# Side-chain substitutions in a minibinder against allophycocyanin

The binding site on bacterial allophycocyanin poses a problem of mixed chemistry. Its helices expose aliphatic and aromatic side chains among acidic and basic ones, so a binder has to cover nonpolar surface without stranding nearby charges away from water or a partner.

Target sequence: MLKQLSSLTVEADGRYATDRELQFLKDYFTSVDQRISAYEKVRDAADTILAEMEAEKNVRNQTEKEKLFYIGSDDRSQTCLRDMRGILRCSAAAMLIDDLERMRQAVLLWYYTIVRAFGYEKDTEIMYRLLEKLVDKHLTEEEAELMKPILQLNYTILR

Starting sequence of the 64-residue binder: MSDELLEKIMDAFNEDGEVNANKLAKVLIEIALKFMFEEDDGSFIEVTDDTIESLRFLRKLFLK

Structure prediction before any mutation:
């Protein structure tokens, strides 16, 4: 939304806004109460969601030959879970202001280089898909639809 | 909500409730830039309750 807003500050100076310029703002403000509800629920549930993520990782690592978030014998789980908490917080904020492109450019493309450098592509796809499922459990269906684009962007970029 | 932000929000609407799109866009940019900014210590800035209430108030004014 920032790019559209920036254009509006220049192009609409001293005139009435066009219907197109008003329509994206109408769409945004029509959704804003639901966006706030979704944001607050994700913020308040973050500790629970990350604990559920850690529990599922531990179960998988007990039963699977290849352990999630290991480099050799080195367990990198706590760093990766901390990063997921940060990405979840930024994802909820990006949904709240409807600016997925800024999230992509400022966070996801940078974190992608980390994922590739450590070779976590498979682990990241598994865990960020699980993150979407666990977030959905804390939201209404309408709120989950607001979060879906950014949650899917996370694992689409990071896999 | 800070008095400074409230004044900027109110300034975007005239006495008849008509919106100045330029001023509204500037207020929304200011609000949006509070999101996902890093603090000097490398932590991310959290969205405050004041910021959330600003969005609710803008909705009320914009949608009548």
């Amino acid at each position: 939304m920032l790019k559209q807003l920036s254009s509006l500050t220049v192009e609409a100076d001293g005139r009435y806004a066009t219907d197109r310029e008003l329509q994206f703002l109408k769409d945004y403000f029509t959704s804003v109460d639901q966006r706030i509800s979704a944001y607050e629920k994700v913020r308040d549930a973050a500790d629970t969601i990350l604990a559920e993520m850690e529990a599922e990782k531990n179960v998988r690592n007990q039963t699977e030959k290849e352990k999630l978030f290991y480099i050799g014998s080195d367990d990198r789980s706590q760093t990766c879970l901390r990063d997921m908490r940060g990405i979840l917080r930024c994802s909820a904020a990006a949904m709240l202001i409807d600016d997925l492109e800024r999230m992509r450019q400022a966070v996801l493309l940078w974190y992608y280089t980390i994922v590739r450098a450590f070779g976590y592509e498979k682990d990241t796809e598994i865990m960020y898909r699980l993150l979407e499922k666990l977030v959905d459990k804390h939201l209404t269906e309408e709120e989950a639809e607001l979060m879906k684009p950014i949650l899917q962007l996370n694992y689409t970029i990071l896999r | 909500m800070s008095d400074e932000l409230l004044e900027k929000i109110m300034d975007a609407f005239n006495e008849d409730g008509e919106v100045n799109a330029n001023k509204l866009a500037k207020v929304l940019i200011e609000i949006a830039l509070k999101f996902m900014f890093e603090e000097d210590d490398g932590s991310f800035i959290e969205v405050t309750d004041d910021t959330i209430e600003s969005l609710r108030f803008l909705r009320k004014l914009f949608l009548k």

Every structure and outcome here reflects a computational prediction of the interface rather than a laboratory measurement.

The binder meets the target through helix 2, helix 3 and the loop between them. Each step modifies the parent sequence, meaning the best design so far, and is compared with it.

## Step 1: R59M

R59M, in helix 3, leaves predicted affinity essentially unchanged. Binder Arg59 lies against target Phe29, Val32 and Asp33, forming a salt bridge with Asp33 and a hydrogen bond to the Phe29 backbone. Methionine keeps the packing without either polar bond, which suggests that packing supplies much of this position's value, although new contacts from binder Leu24 and Leu28 may compensate. The starting design remains the parent sequence.

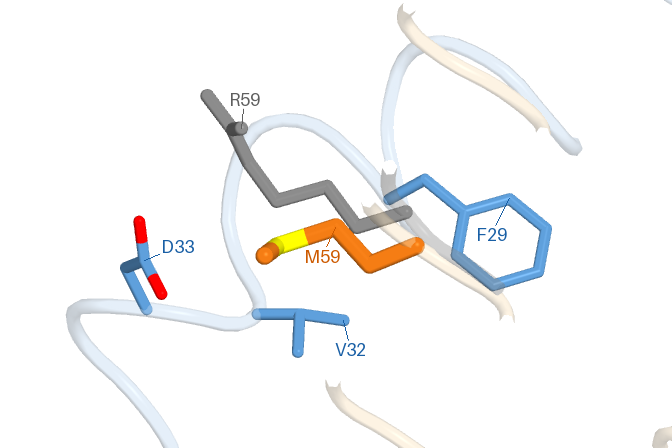
R59M, with the old side chain in gray, the new one in orange, and target Phe29, Val32 and Asp33 in blue. In every panel, a dashed line is a polar contact in that particular model; some don't hold up in repeat predictions, and the text doesn't count them.

## Step 2: M36F and R59Y

Combining M36F in helix 2 with R59Y decreases predicted affinity. Binder Met36 touches target Cys90, Ala94 and Met103, whereas phenylalanine reaches Ala94 and Arg102. Binder Tyr59 preserves the arginine's packing but offers only a hydrogen bond to target Asp33 in place of the earlier polar bonds. Either substitution could be responsible, and neither is kept.

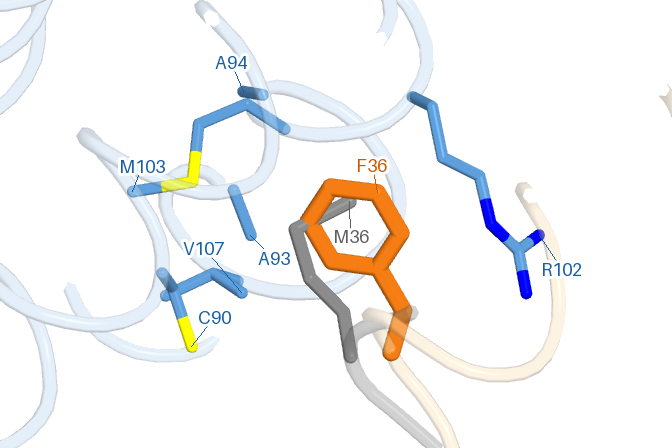
M36F beside target Cys90, Ala93, Ala94, Arg102, Met103 and Val107.

## Step 3: F62E

F62E, near the end of helix 3, causes a large decrease in predicted affinity. The ring of binder Phe62 rests on target Leu25, Lys26 and Phe29, while glutamate finds no lasting contact, even with the lysine. The likely cost is the uncovering of a largely nonpolar patch that a carboxylate suits poorly. Phenylalanine stays.

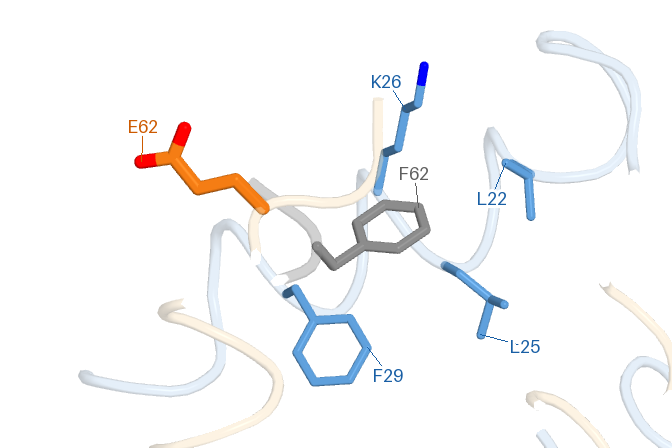
F62E with target Leu22, Leu25, Lys26 and Phe29.

## Step 4: I29Q

With I29Q in helix 2, predicted affinity holds about level. Binder Ile29 sits against target Leu2 and Leu5, whereas glutamine only grazes Leu2. Neighboring binder residues lose contact with target Leu8 and Thr9, while an earlier stretch of the binder gains target Tyr16 and Ala17. These changes may offset each other, and the substitution is not adopted.

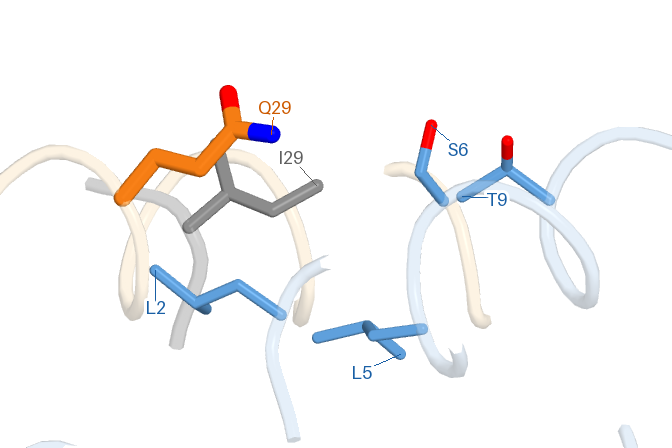
I29Q near target Leu2, Leu5, Ser6 and Thr9.

## Step 5: I52L and R59K

Together, I52L and R59K in helix 3 increase predicted affinity. Binder Leu52 keeps the isoleucine's contacts with target Ile36 and Tyr39 and adds Glu40 and Leu96, perhaps because branching farther from the backbone fits this surface better. Binder Lys59 retains the arginine's packing and its salt bridge with target Asp33, but loses the backbone hydrogen bond. The added packing is a plausible cause, though neither substitution is isolated. Both enter the parent sequence.

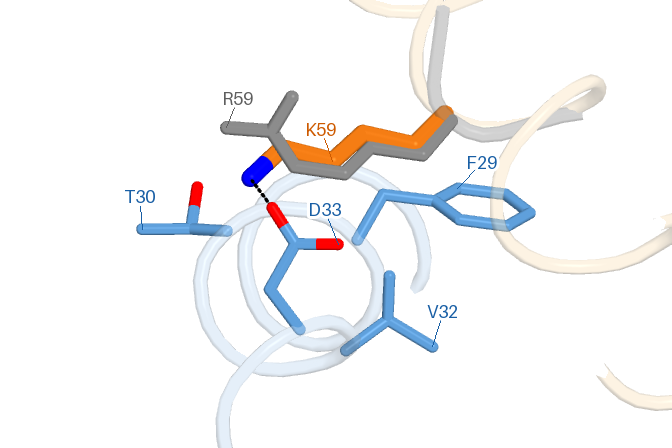
R59K alongside target Phe29, Thr30, Val32 and Asp33.

## Step 6: V19Q and V47L

The loop substitutions V19Q and V47L sharply decrease predicted affinity. Binder Val19 only brushes target Tyr16 and Leu22, and glutamine holds no stable contact. Binder Val47 touches target Tyr39 and Leu96, but leucine keeps only Tyr39. The binder also shifts on the target, losing helix 2 contacts. A longer side chain at position 47 may fit poorly, but its effect cannot be separated from that of V19Q. Both are discarded.

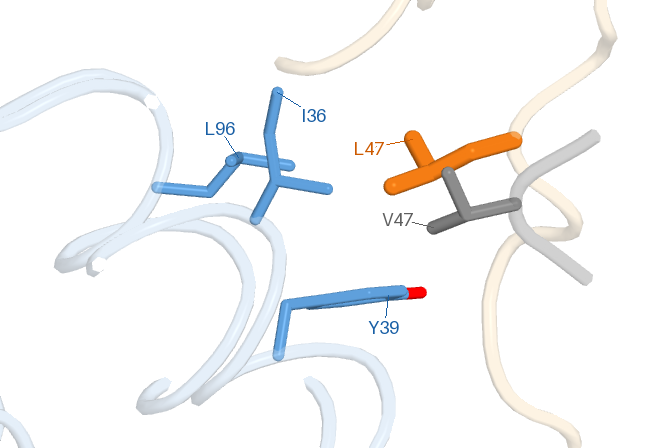
V47L with target Ile36, Tyr39 and Leu96, the old binder superimposed on the new pose.

## Step 7: L58F

L58F, in helix 3, brings a large decrease in predicted affinity. Leucine and phenylalanine both lie against target Phe29, and the binder even gains contacts with target Tyr16 and Ala17. The contacts do not explain the result, and the parent sequence keeps leucine.

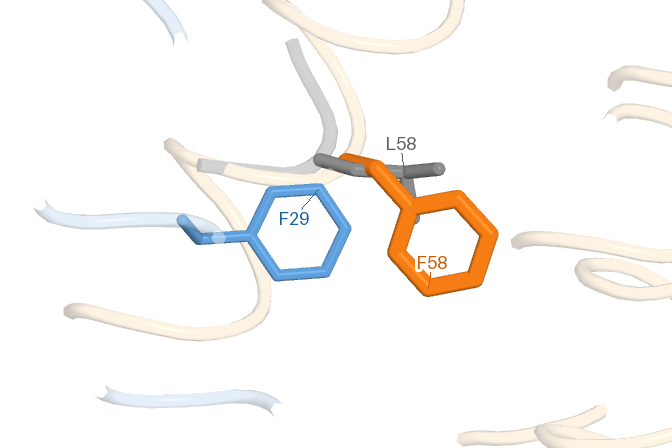
L58F next to target Phe29.

## Step 8: L28M

After L28M in helix 2, predicted affinity is about the same. Methionine preserves the contacts of binder Leu28 with target Leu5 and Phe29 and also reaches Tyr28. A flexible hydrophobic chain of similar size appears acceptable here, but it offers no clear advantage and is not carried forward.

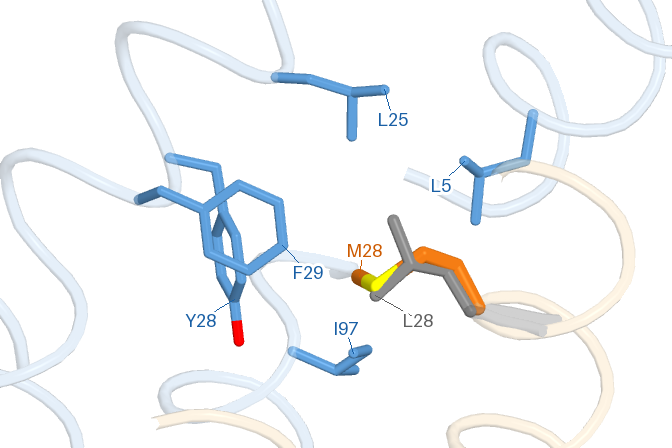
L28M among target Leu5, Leu25, Tyr28, Phe29 and Ile97.

## Step 9: A25L

A25L, also in helix 2, decreases predicted affinity. The methyl group of binder Ala25 fits against target Leu5 and Leu8, whereas leucine meets Leu5, Ser6 and Thr9. Binder Asn22 loses its hydrogen bond to the target Thr9 backbone, and binder Leu28 leaves target Leu5 and Phe29. The extra bulk probably disturbs the seating of the helix, and alanine is retained.

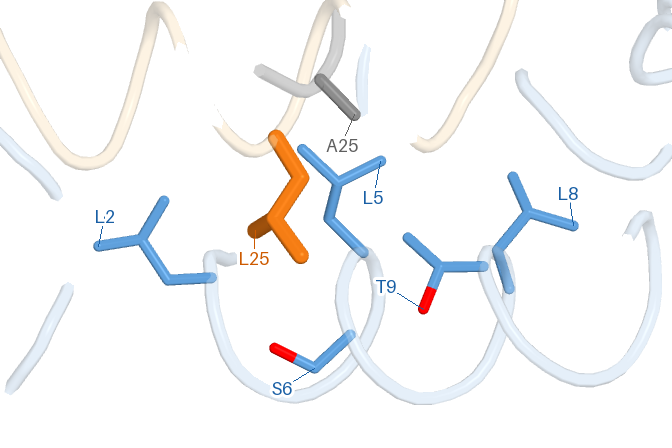
A25L with target Leu2, Leu5, Ser6, Leu8 and Thr9.

## Step 10: A32K and K59R

When A32K in helix 2 accompanies the reversion K59R, predicted affinity decreases. Binder Ala32 nestles against target Leu2 and Ile97, and lysine makes no persistent contact in its place. Binder Arg59 keeps the existing interactions and restores the hydrogen bond to the target Phe29 backbone. A long, charged chain at a nonpolar spot makes A32K the likelier cause, though this is not tested alone. Neither substitution is kept.

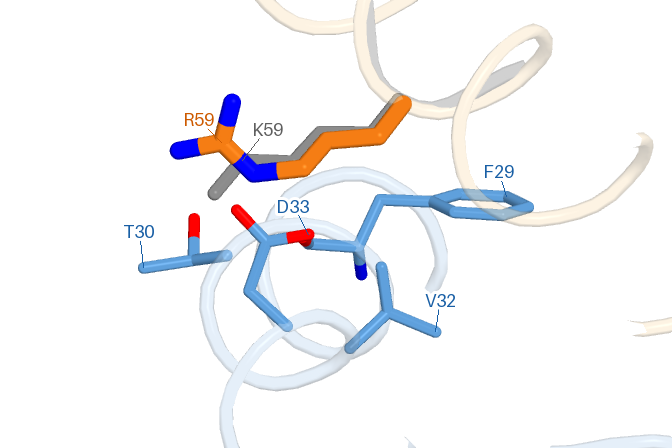
K59R beside target Phe29, Thr30, Val32 and Asp33.

## Step 11: E46D and L63D

Pairing E46D in the loop with L63D in helix 3 greatly decreases predicted affinity. Binder Asp46 forms a salt bridge with target Arg89, which glutamate only skims in the parent sequence. However, binder Asp63 loses the leucine's packing against target Lys26 and Phe29, and binder Lys59 loses its salt bridge with target Asp33. The losses along helix 3 plausibly outweigh the new ion pair, and both substitutions are dropped.

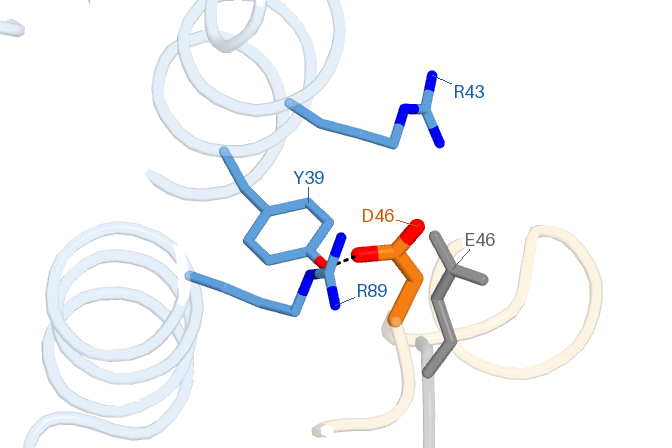
E46D near target Tyr39, Arg43 and Arg89.

## Step 12: M36W

M36W, at the end of helix 2, increases predicted affinity. In the current parent sequence, binder Met36 lies against target Arg102 alone. Tryptophan keeps that contact and extends to target Cys90, Ala94, Met103 and Val107, while the backbone of binder Phe35 gains a hydrogen bond to target Arg89. The broad indole ring seems to fill this mostly nonpolar region better than methionine, or than the phenylalanine tried alongside R59Y. M36W joins I52L and R59K in the parent sequence.

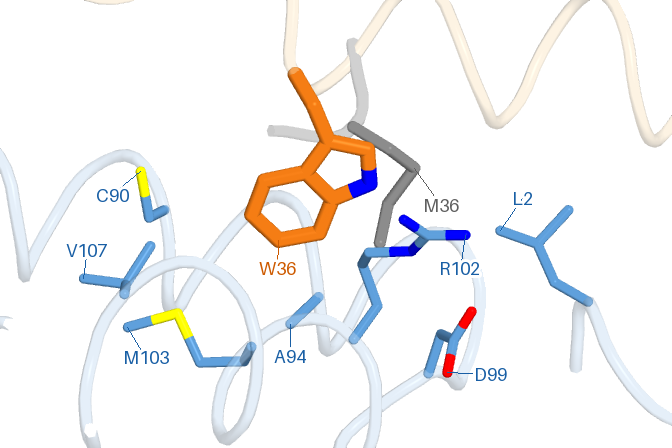
M36W among target Leu2, Cys90, Ala94, Asp99, Arg102, Met103 and Val107.

## Step 13: E46R

The loop charge reversal E46R produces a steep decrease in predicted affinity. Binder Glu46 now hydrogen-bonds to target Tyr39 and lies against Arg43, whereas arginine makes only glancing contact with Arg89. Backbone hydrogen bonds from binder Phe35 to target Arg89 and from binder Val47 to target Tyr39 also disappear. Repulsion from the target's arginines may unsettle the loop. Glutamate remains.

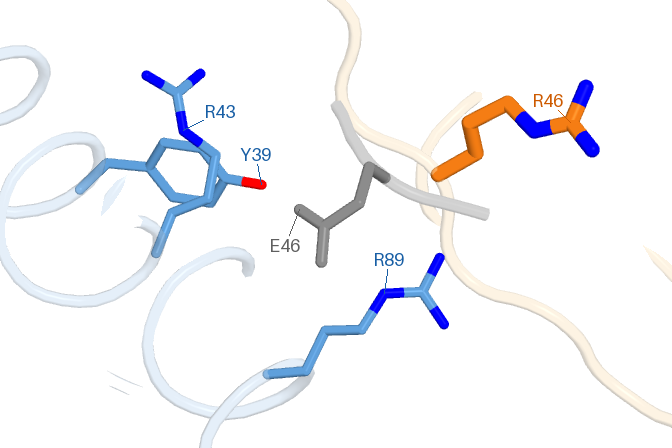
E46R with target Tyr39, Arg43 and Arg89.

## Step 14: N22S and L58F

With N22S in helix 2 and L58F in helix 3, predicted affinity decreases. Binder Ser22 keeps the asparagine's hydrogen bond to the target Thr9 backbone and adds packing against Thr9 and Asp13. Binder position 58 still touches target Phe29. Step 7 casts suspicion on L58F, and the serine's own effect is unresolved. The pair is not adopted.

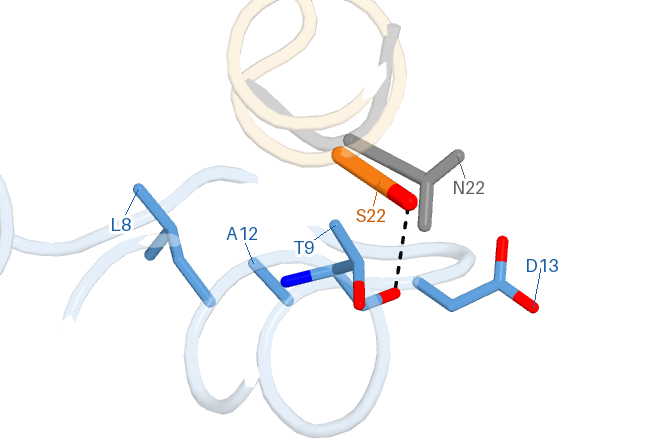
N22S beside target Leu8, Thr9, Ala12 and Asp13.

## Step 15: L58F

L58F alone, now in the parent sequence containing Trp36, decreases predicted affinity. It is therefore sufficient for a loss without N22S. Both side chains contact target Phe29, so the contacts again offer no explanation, although the rigid ring might fit less comfortably than leucine. The parent sequence is unchanged.

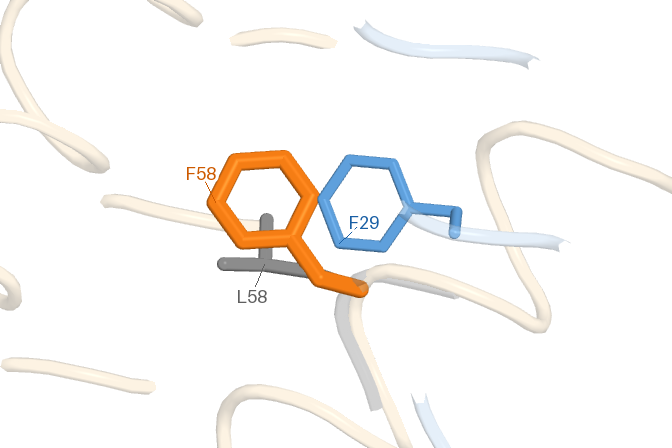
L58F shown with target Phe29.

## Step 16: V19I and L58F

The loop substitution V19I, combined with L58F, gives a decrease in predicted affinity. Like valine, binder Ile19 only grazes target Tyr16 and Leu22, and it adds a similarly faint contact with Ala17. Binder Phe58 meets target Phe29 as leucine does. The outcome resembles that of L58F alone, suggesting that V19I offers no rescue, and neither is kept.

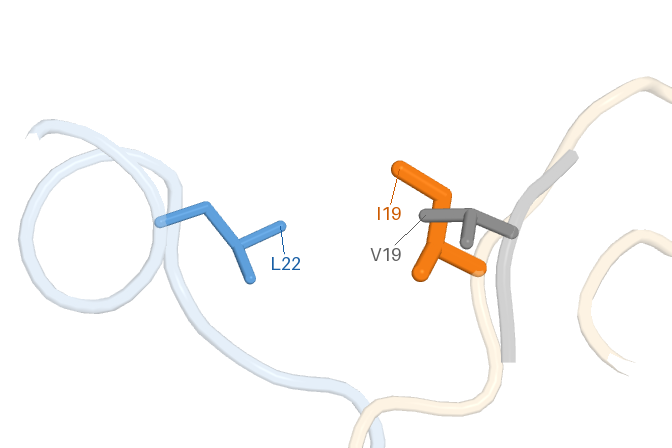
V19I near target Leu22.

## Step 17: L33N

L33N, in helix 2, makes no appreciable difference to predicted affinity. Binder Leu33 has only marginal contact with target Leu2 and Arg102. Asparagine forms a hydrogen bond to Arg102, while binder Glu46 loses contact with target Arg43. A hydrogen bond at the rim of an interface competes with water, which may explain the lack of benefit. Leucine is retained.

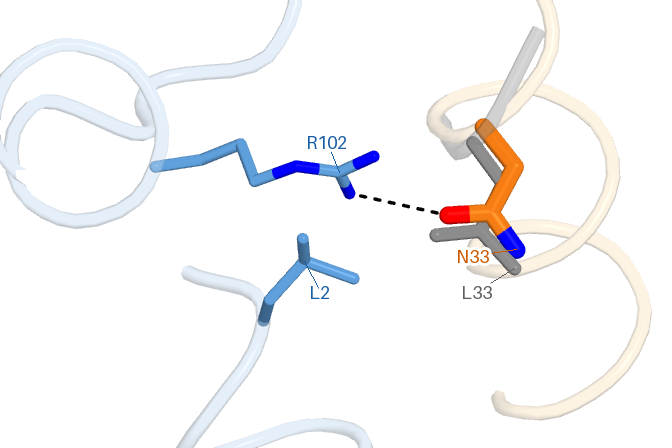
L33N with target Leu2 and Arg102.

## The design with M36W, I52L and R59K

The best design is the one reached in step 12, carrying M36W, I52L and R59K. Its predicted affinity is far higher than that of the starting design, and its interface is modelled with confidence.

Final sequence: MSDELLEKIMDAFNEDGEVNANKLAKVLIEIALKFWFEEDDGSFIEVTDDTLESLRFLKKLFLK

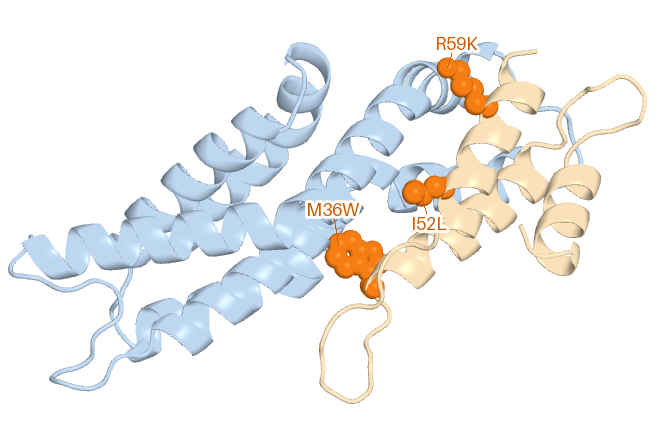
The whole final complex, with the target in pale blue, the binder in pale orange, and the M36W, I52L and R59K side chains as orange spheres.

## What this target wants from a binder

The predictions favor an extended hydrophobic face with side chains sized to their surroundings. On binder helix 2, this means tryptophan at position 36, against target Cys90, Ala94, Arg102, Met103 and Val107, but a small residue at position 25 and probably at 32. Binder Phe35 adds nonpolar packing, and position 28 accepts leucine or methionine. On helix 3, binder Leu58, Phe62 and Leu63 gather around target Phe29, and binder Leu52 and Lys59 are favored as a pair. Binder Val47 and Leu55 help cover target Leu96.

Polar contacts border this face. Binder Asp49, Arg56 and Lys59 pair with target Arg43, Glu40 and Asp33, respectively, although the first two go untested and position 59 also tolerates methionine. The binder loop is modelled with an acidic Glu46 and backbone hydrogen bonds to target Tyr39 and Arg89. Binder positions 29 and 33 tolerate amide side chains without gain.

The predictions disfavor arginine at binder position 46, glutamate at 62, phenylalanine at 58 and leucine at 25. Lysine at 32, leucine at 47 and aspartate at 63 are also suspect, though each appears only alongside another substitution. Overall, they favor adding nonpolar coverage while preserving the existing fit, since an extra contact or hydrogen bond does not by itself ensure higher predicted affinity.